Student: A target arginine stands out beside a largely hydrophobic helical surface. What sits against it? The target is an HK97-gp10 family putative phage morphogenesis protein from Actinomycetes, paired with a 79-residue minibinder.

Target: MAVTVRVTGIEELARRLDELPEEIKEALRRAVKDSAQAVKKDTQEAVRVDTGNLREKVDITYSESGLTAQVGWTDPDTAAYASLHEHGTRKITAKPALGPALEIERTRIVTRITDEVRRATRGGGR

Starting binder: MNKYLVSYELIDEEEKTIIIEAKNEEDAKEKLKKILGDKVDDMISVKTENGELFFVAWKYDDKKGKWRFTFIFVRKLKQ

Predicted structure:
């Protein structure tokens, strides 16, 4: 590791994170929720309907804070099956769904974050 | 050198806050990627019009059919 964290004053600096305005945190939680829902929807639209329950079983898991999300398949057998279709095998032609959905959202996430924060700091614009 | 206060919460992990010494925000991002290692495949910087700085991180778990993304809060300390 080329970088080390200097410890002096770390308890004081950690407390400064808690000073982030609650309205900003809520704006980010909304951005996370909207982002995860968009990825889920785009994944479902891209997944072949005739692959059983892949489309129906796309789900979202949020962290306790609501500032982190995971999109995909939580059931291990479904997840393994989804991976085979995402990447293909000698017998399965690849039809990526989750990867492209995330790439699309990558182009939108900056706008989501900035719009939500802007709205929260301007007293709830539109 | 600047100091960056970095806070993040990965799925199923407790929130962590660390200080990274770096030349600028991109340097801090690269150093954080090294600290996180296999927990992150890609990371971008986002700066709002209000000046708030975030990193957004993704982790591909292709074999398990999951993608995970995390907002990472970053603040340049005045010192």
């Amino acid at each position: 590791m080329a970088v080390t964290v200097r410890v002096t004053g770390i308890e004081e600096l950690a407390r400064r994170l808690d000073e982030l305005p609650e309205e900003i945190k809520e704006a980010l939680r909304r951005a996370v929720k909207d982002s995860a829902q968009a990825v889920k929807k785009d994944t479902q639209e891209a997944v072949r309907v005739d692959t059983g329950n892949l489309r129906e079983k796309v789900d979202i898991t949020y962290s306790e804070s609501g500032l982190t999300a995971q999109v995909g398949w939580t059931d291990p057998d479904t997840a393994a099956y989804a991976s085979l279709h995402e990447h293909g095998t000698r017998k399965i032609t690849a039809k990526p769904a989750l990867g492209p959905a995330l790439e699309i959202e990558r182009t939108r996430i900056v706008t989501r974050i900035t719009d939500e924060v802007r709205r929260a700091t301007r007293g709830g614009g539109r | 050198m600047n100091k960056y206060l970095v806070s993040y919460e990965l799925i199923d992990e407790e929130e962590k806050t660390i200080i990274i010494e770096a030349k600028n925000e991109e340097d801090a991002k690269e150093k954080l990627k090294k600290i996180l290692g296999d927990k992150v495949d890609d990371m971008i910087s986002v700066k709002t019009e209000n000046g708030e700085l975030f990193f957004v991180a993704w982790k591909y778990d292709d074999k398990k059919g999951k993608w995970r993304f995390t907002f990472i809060f970053v603040r340049k300390l005045k010192q």

Tutor: That is Arg106, which forms a salt bridge with binder Asp42. Nearby, the binder's fifth strand pairs with a target strand and presents its own Trp67, Phe69, Phe71 and Phe73 to the helices. All structures here are computed, and every outcome comes from scoring their interfaces, with nothing measured.

Student: What does the first step, F71D in strand 5, do?

Tutor: Predicted affinity decreases sharply, so the start remains the current lead. Binder Phe71 rests against target Val32, Ile109 and Ile113, whereas the aspartate variant cannot be placed reliably. Burying a charge among those nonpolar side chains is probably too costly.

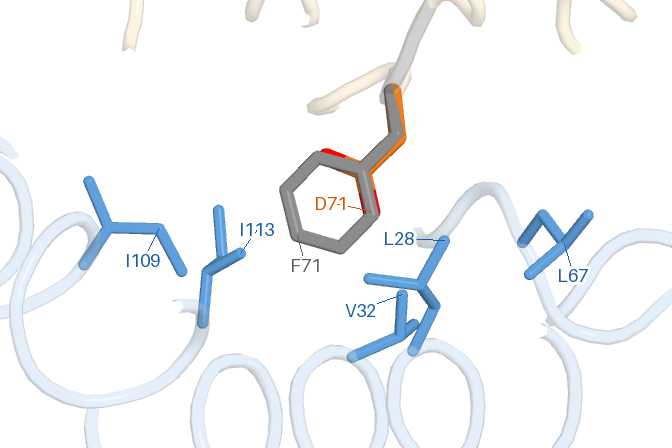
F71D laid onto the earlier pose, with the old side chain gray, the new orange, and target Leu28, Val32, Leu67, Ile109 and Ile113 blue. Here and below, any dashes link polar atoms that lie close in one sampled model; a bond that most other predictions lack is treated as absent in the text.

Student: And F73I, further along that strand?

Tutor: It scores above the start and becomes the current lead. Phenylalanine meets target Leu20, Leu28 and Leu67, while isoleucine only grazes Leu20 and Leu67. Binder Tyr60 gains contacts with target Gly99 and Leu102, so the smaller hydrophobe may let the sheet settle better elsewhere.

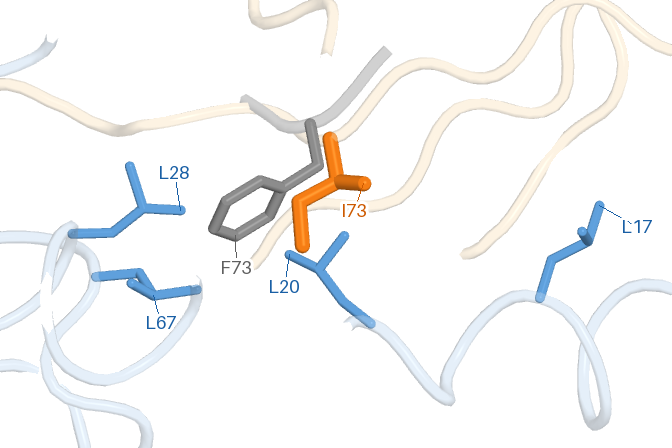
F73I beside target Leu17, Leu20, Leu28 and Leu67.

Student: How does W58F in strand 4 fare?

Tutor: It is predicted to bind more tightly and is kept. Tryptophan touches target Arg106 and Ile109, and phenylalanine retains only Arg106. Binder Asn50 gains a hydrogen bond to target Thr121, though binder Tyr60 loses hydrogen bonds. The smaller ring may fit more easily, but these mixed changes leave the cause open.

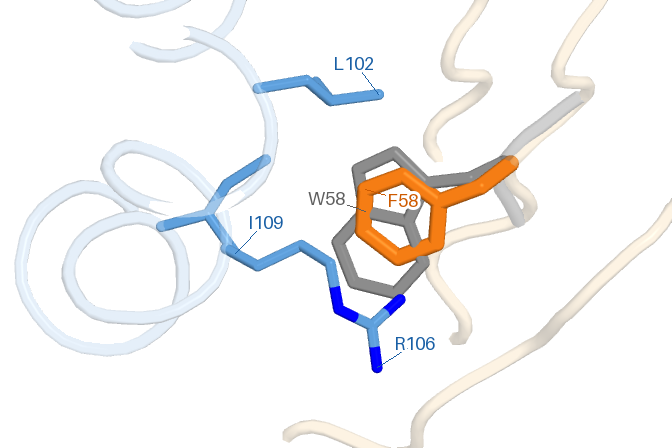
W58F with target Leu102, Arg106 and Ile109.

Student: What about E49Y+K66E?

Tutor: The pair scores far below the current lead and is dropped. In a binder loop, Glu49 forms salt bridges with target Arg118 and Arg122. Tyrosine lies against both and hydrogen-bonds to target Thr121, but offers no charge. In strand 5, Glu66 keeps lysine's contact with target Gln70 and adds a hydrogen bond. The whole pose shifts. The lost salt bridges are a plausible cause, though neither mutation is tested alone.

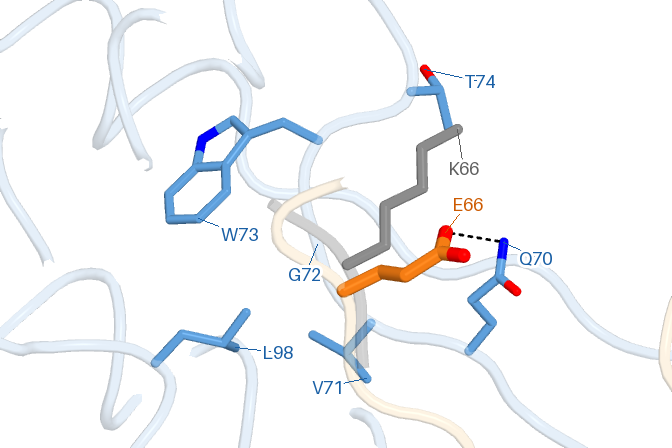
K66E near target Gln70, Trp73 and Thr74.

Student: What happens with D62E+I73R?

Tutor: Predicted affinity is lower, and neither is kept. Either acid at loop position 62 touches target His87. Binder Ile73 now reaches target Leu20, Leu28 and Leu67, but arginine keeps only Leu20 and approaches the target's positive Lys25. Repulsion and poorer packing may both contribute, although the pair prevents firm blame.

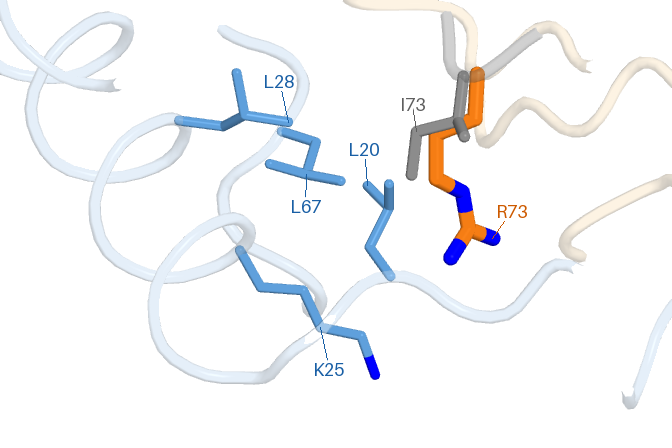
I73R among target Leu20, Lys25, Leu28 and Leu67.

Student: And R75K, late in strand 5?

Tutor: It scores about level, so arginine stays. Arginine touches target Leu20 and hydrogen-bonds to the backbone of Glu19, while lysine leans on target Arg16. Neither arrangement seems preferred.

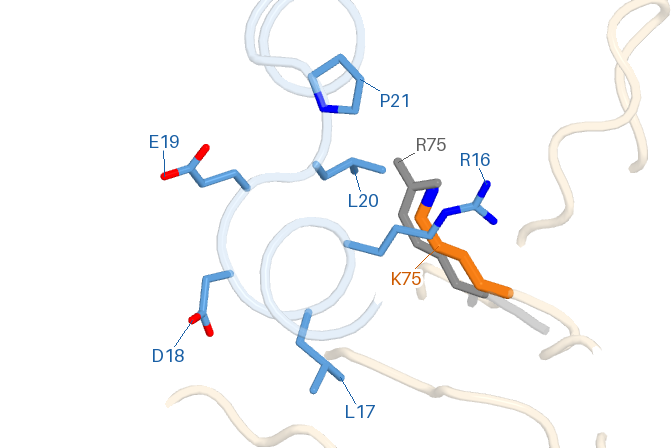
R75K alongside target Arg16, Glu19 and Leu20.

Student: What does L77V do?

Tutor: Predicted affinity is essentially unchanged, and leucine remains. Neither side chain holds a consistent contact with the target from this loop, which probably explains the indifference.

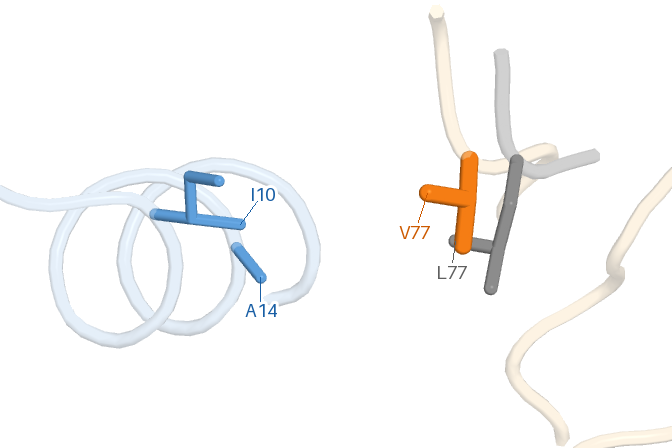
L77V with target Ile10 and Ala14.

Student: How about E9A+V46I?

Tutor: This step underperforms in silico and is set aside. Binder Glu9 hydrogen-bonds to the target loop from Ser63 to Ser65, whereas alanine keeps only the backbone bond to target Thr68. In strand 3, Ile46 meets target Val110 and Ile113 just as valine does. Losing the polar network is the likelier cause, though it is not isolated.

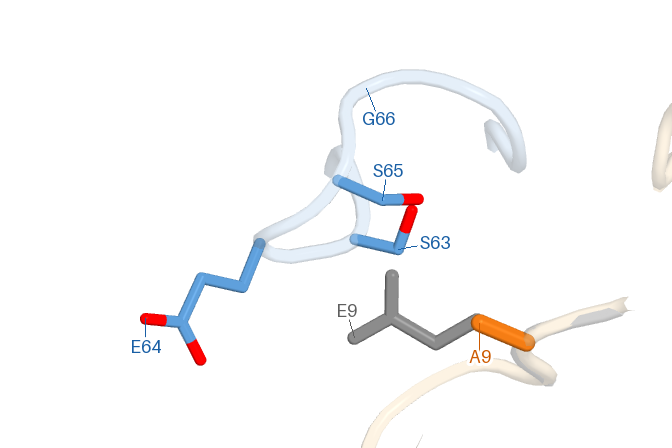
E9A beside target Ser63, Glu64, Ser65 and Gly66.

Student: And L5R+F69K?

Tutor: That variant is predicted to bind more weakly, so the current lead stands. Position 5, in strand 1, has no stable target contact before or after. Binder Phe69 nestles among target Val32, Ser35, Ala36, Ala69 and Ile109. Lysine preserves the strand pairing and the Ile109 contact, and hydrogen-bonds to Ser35, but loses the remaining packing. A charged chain probably fills this pocket poorly, though Arg5 could also contribute.

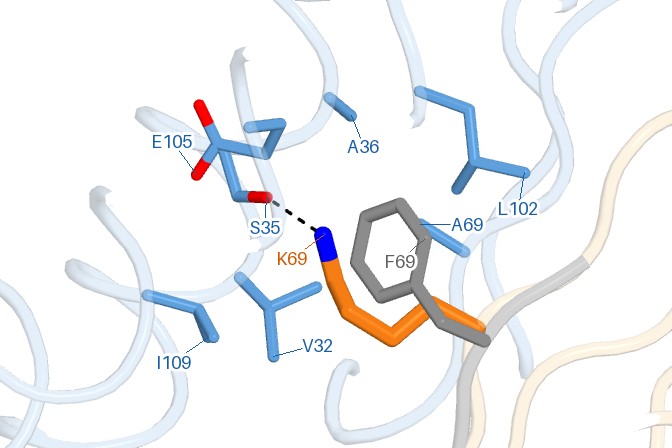
F69K among target Val32, Ser35, Ala36, Ala69 and Ile109.

Student: What comes of D42L in strand 3?

Tutor: It roughly ties with the current lead and is not adopted. The salt bridge to target Arg106 gives way to leucine lying against the same arginine. Either the packing compensates or the bridge adds little.

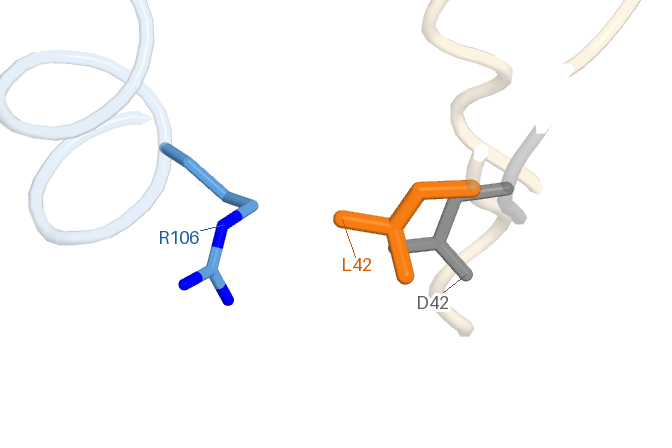
D42L next to target Arg106.

Student: What about F71I?

Tutor: Predicted affinity increases, and the mutation is carried forward. Isoleucine keeps target Leu28, Val32 and Ile113 and the backbone bond to Leu67, while giving up Ala31 and Ile109. Together with the aspartate result, this suggests that the pocket favors a hydrophobe and accommodates a compact, branched one better than a ring.

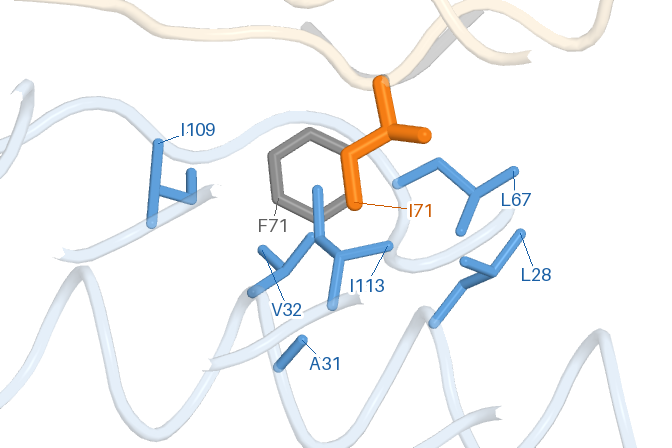
F71I among target Leu28, Ala31, Val32, Leu67, Ile109 and Ile113.

Student: How does R75K do on this background?

Tutor: Again it scores about the same and is left out. Arginine now only brushes target Leu17 and Leu20, and lysine just Leu17, so there seems little to lose or gain.

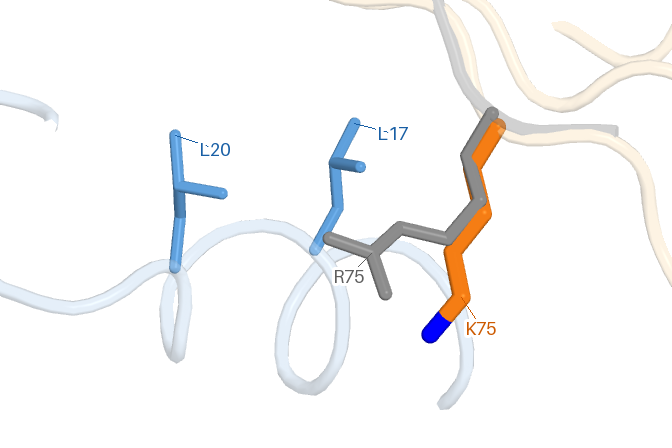
R75K near target Leu17 and Leu20.

Student: And L10V, in the loop after strand 1?

Tutor: Predicted affinity holds steady, and leucine stays. Its faint contact with target Thr68 disappears with valine. Neighboring binder Glu9 trades some loop contacts for a hydrogen bond to Thr68 and eases away from the target's negative Glu64, changes that may cancel.

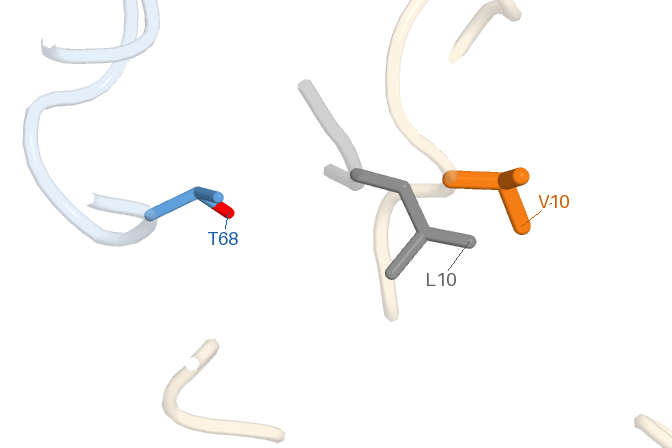
L10V beside target Thr68.

Student: What does W67A+R68S do in strand 5?

Tutor: It outperforms the current lead in silico, and both mutations are kept. Alanine retains the backbone bond to target Val71 and contacts with Leu98 and Leu102, but loses Gly99. Serine still touches target Gln70, without arginine's hydrogen bond. Binder Tyr60 leaves target Leu102 for Gly99 and hydrogen-bonds to Glu86. Removing bulk may make room for that tyrosine, but neither mutation can take the credit alone.

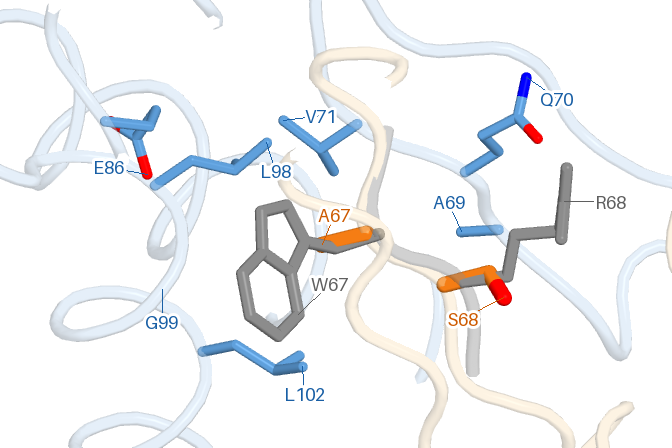
W67A+R68S with target Gln70, Val71, Glu86, Leu98, Gly99 and Leu102.

Student: And G65S, where that strand begins?

Tutor: The two designs score alike, so glycine remains. Both pair with the backbone of target Trp73. Serine adds packing against target Trp73 and Ala79 and a hydrogen bond to the latter's backbone, while binder Lys63 loses its bond to target Ser83. The added contacts bring no evident net gain.

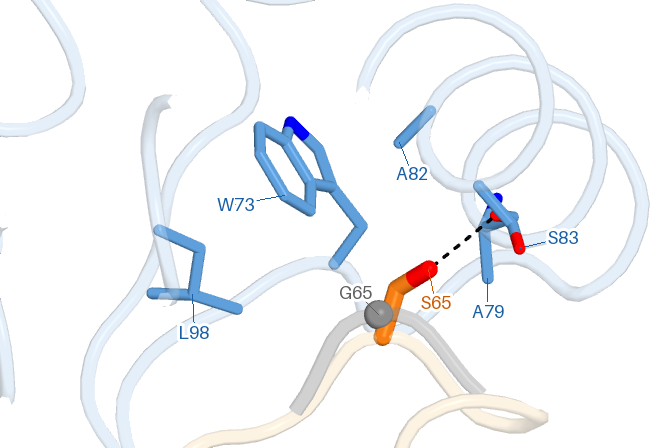
G65S near target Trp73, Ala79 and Ser83.

Student: What about L5V?

Tutor: Predicted affinity barely moves, and the mutation is not retained. In the current lead, binder Leu5 lies against target Leu13 and Leu17, while valine meets Ala14 instead. One nonpolar contact apparently substitutes for another.

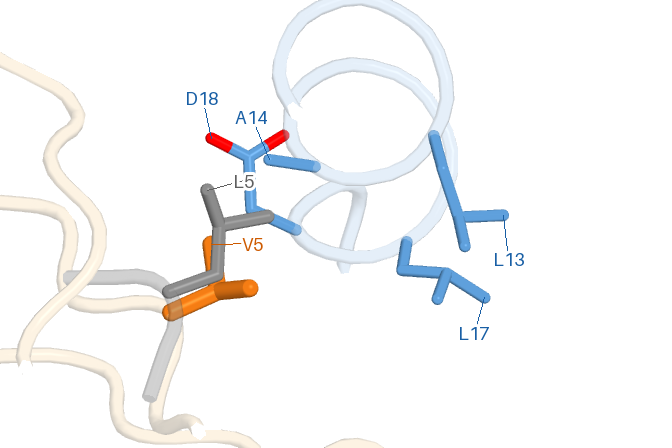
L5V beside target Leu13, Ala14, Leu17 and Asp18.

Student: Which design ranks highest overall?

Tutor: The one carrying W58F+W67A+R68S+F71I+F73I, which scores far above the start and has a confidently predicted interface.

Final binder: MNKYLVSYELIDEEEKTIIIEAKNEEDAKEKLKKILGDKVDDMISVKTENGELFFVAFKYDDKKGKASFTIIIVRKLKQ

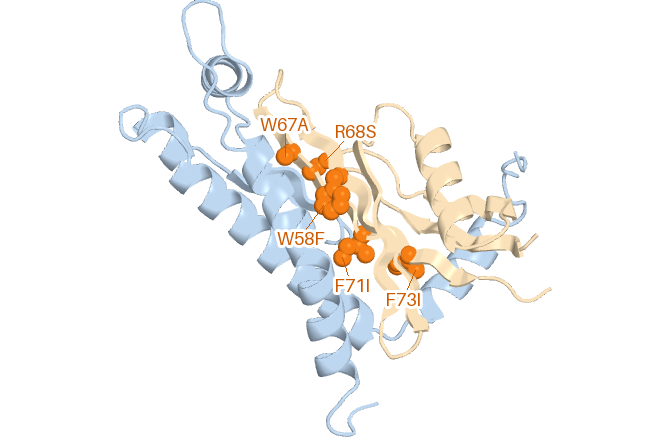
The final complex, with the target pale blue, the binder pale orange, and side chains that differ from the start as orange spheres.

Student: So what does this target want from a binder?

Tutor: The predictions favor a strand whose backbone, at binder positions 65, 67, 69 and 71, pairs with target Trp73, Val71, Ala69 and Leu67. Its face toward the helices does best when nonpolar and moderately sized: isoleucine at 71 and 73, with phenylalanine retained at 69. Alanine at 67 and serine at 68 are favored as a pair, and on the neighboring strand phenylalanine is preferred to tryptophan at 58.

Around that core, the top design keeps polar partners: binder Glu9 for target Ser63 and Ser65, binder Glu49 for target Arg118 and Arg122, and binder Tyr60 for target Glu86. Support for the glutamates comes only from paired mutations. Binder positions 5, 10, 42, 65, 75 and 77 tolerate the single mutations tried.

The predictions argue most clearly against aspartate at 71, and more tentatively against positive charge at 69 or 73 and against removing those glutamates. Overall they favor hydrophobes that fit, even when a larger ring would touch more of the target.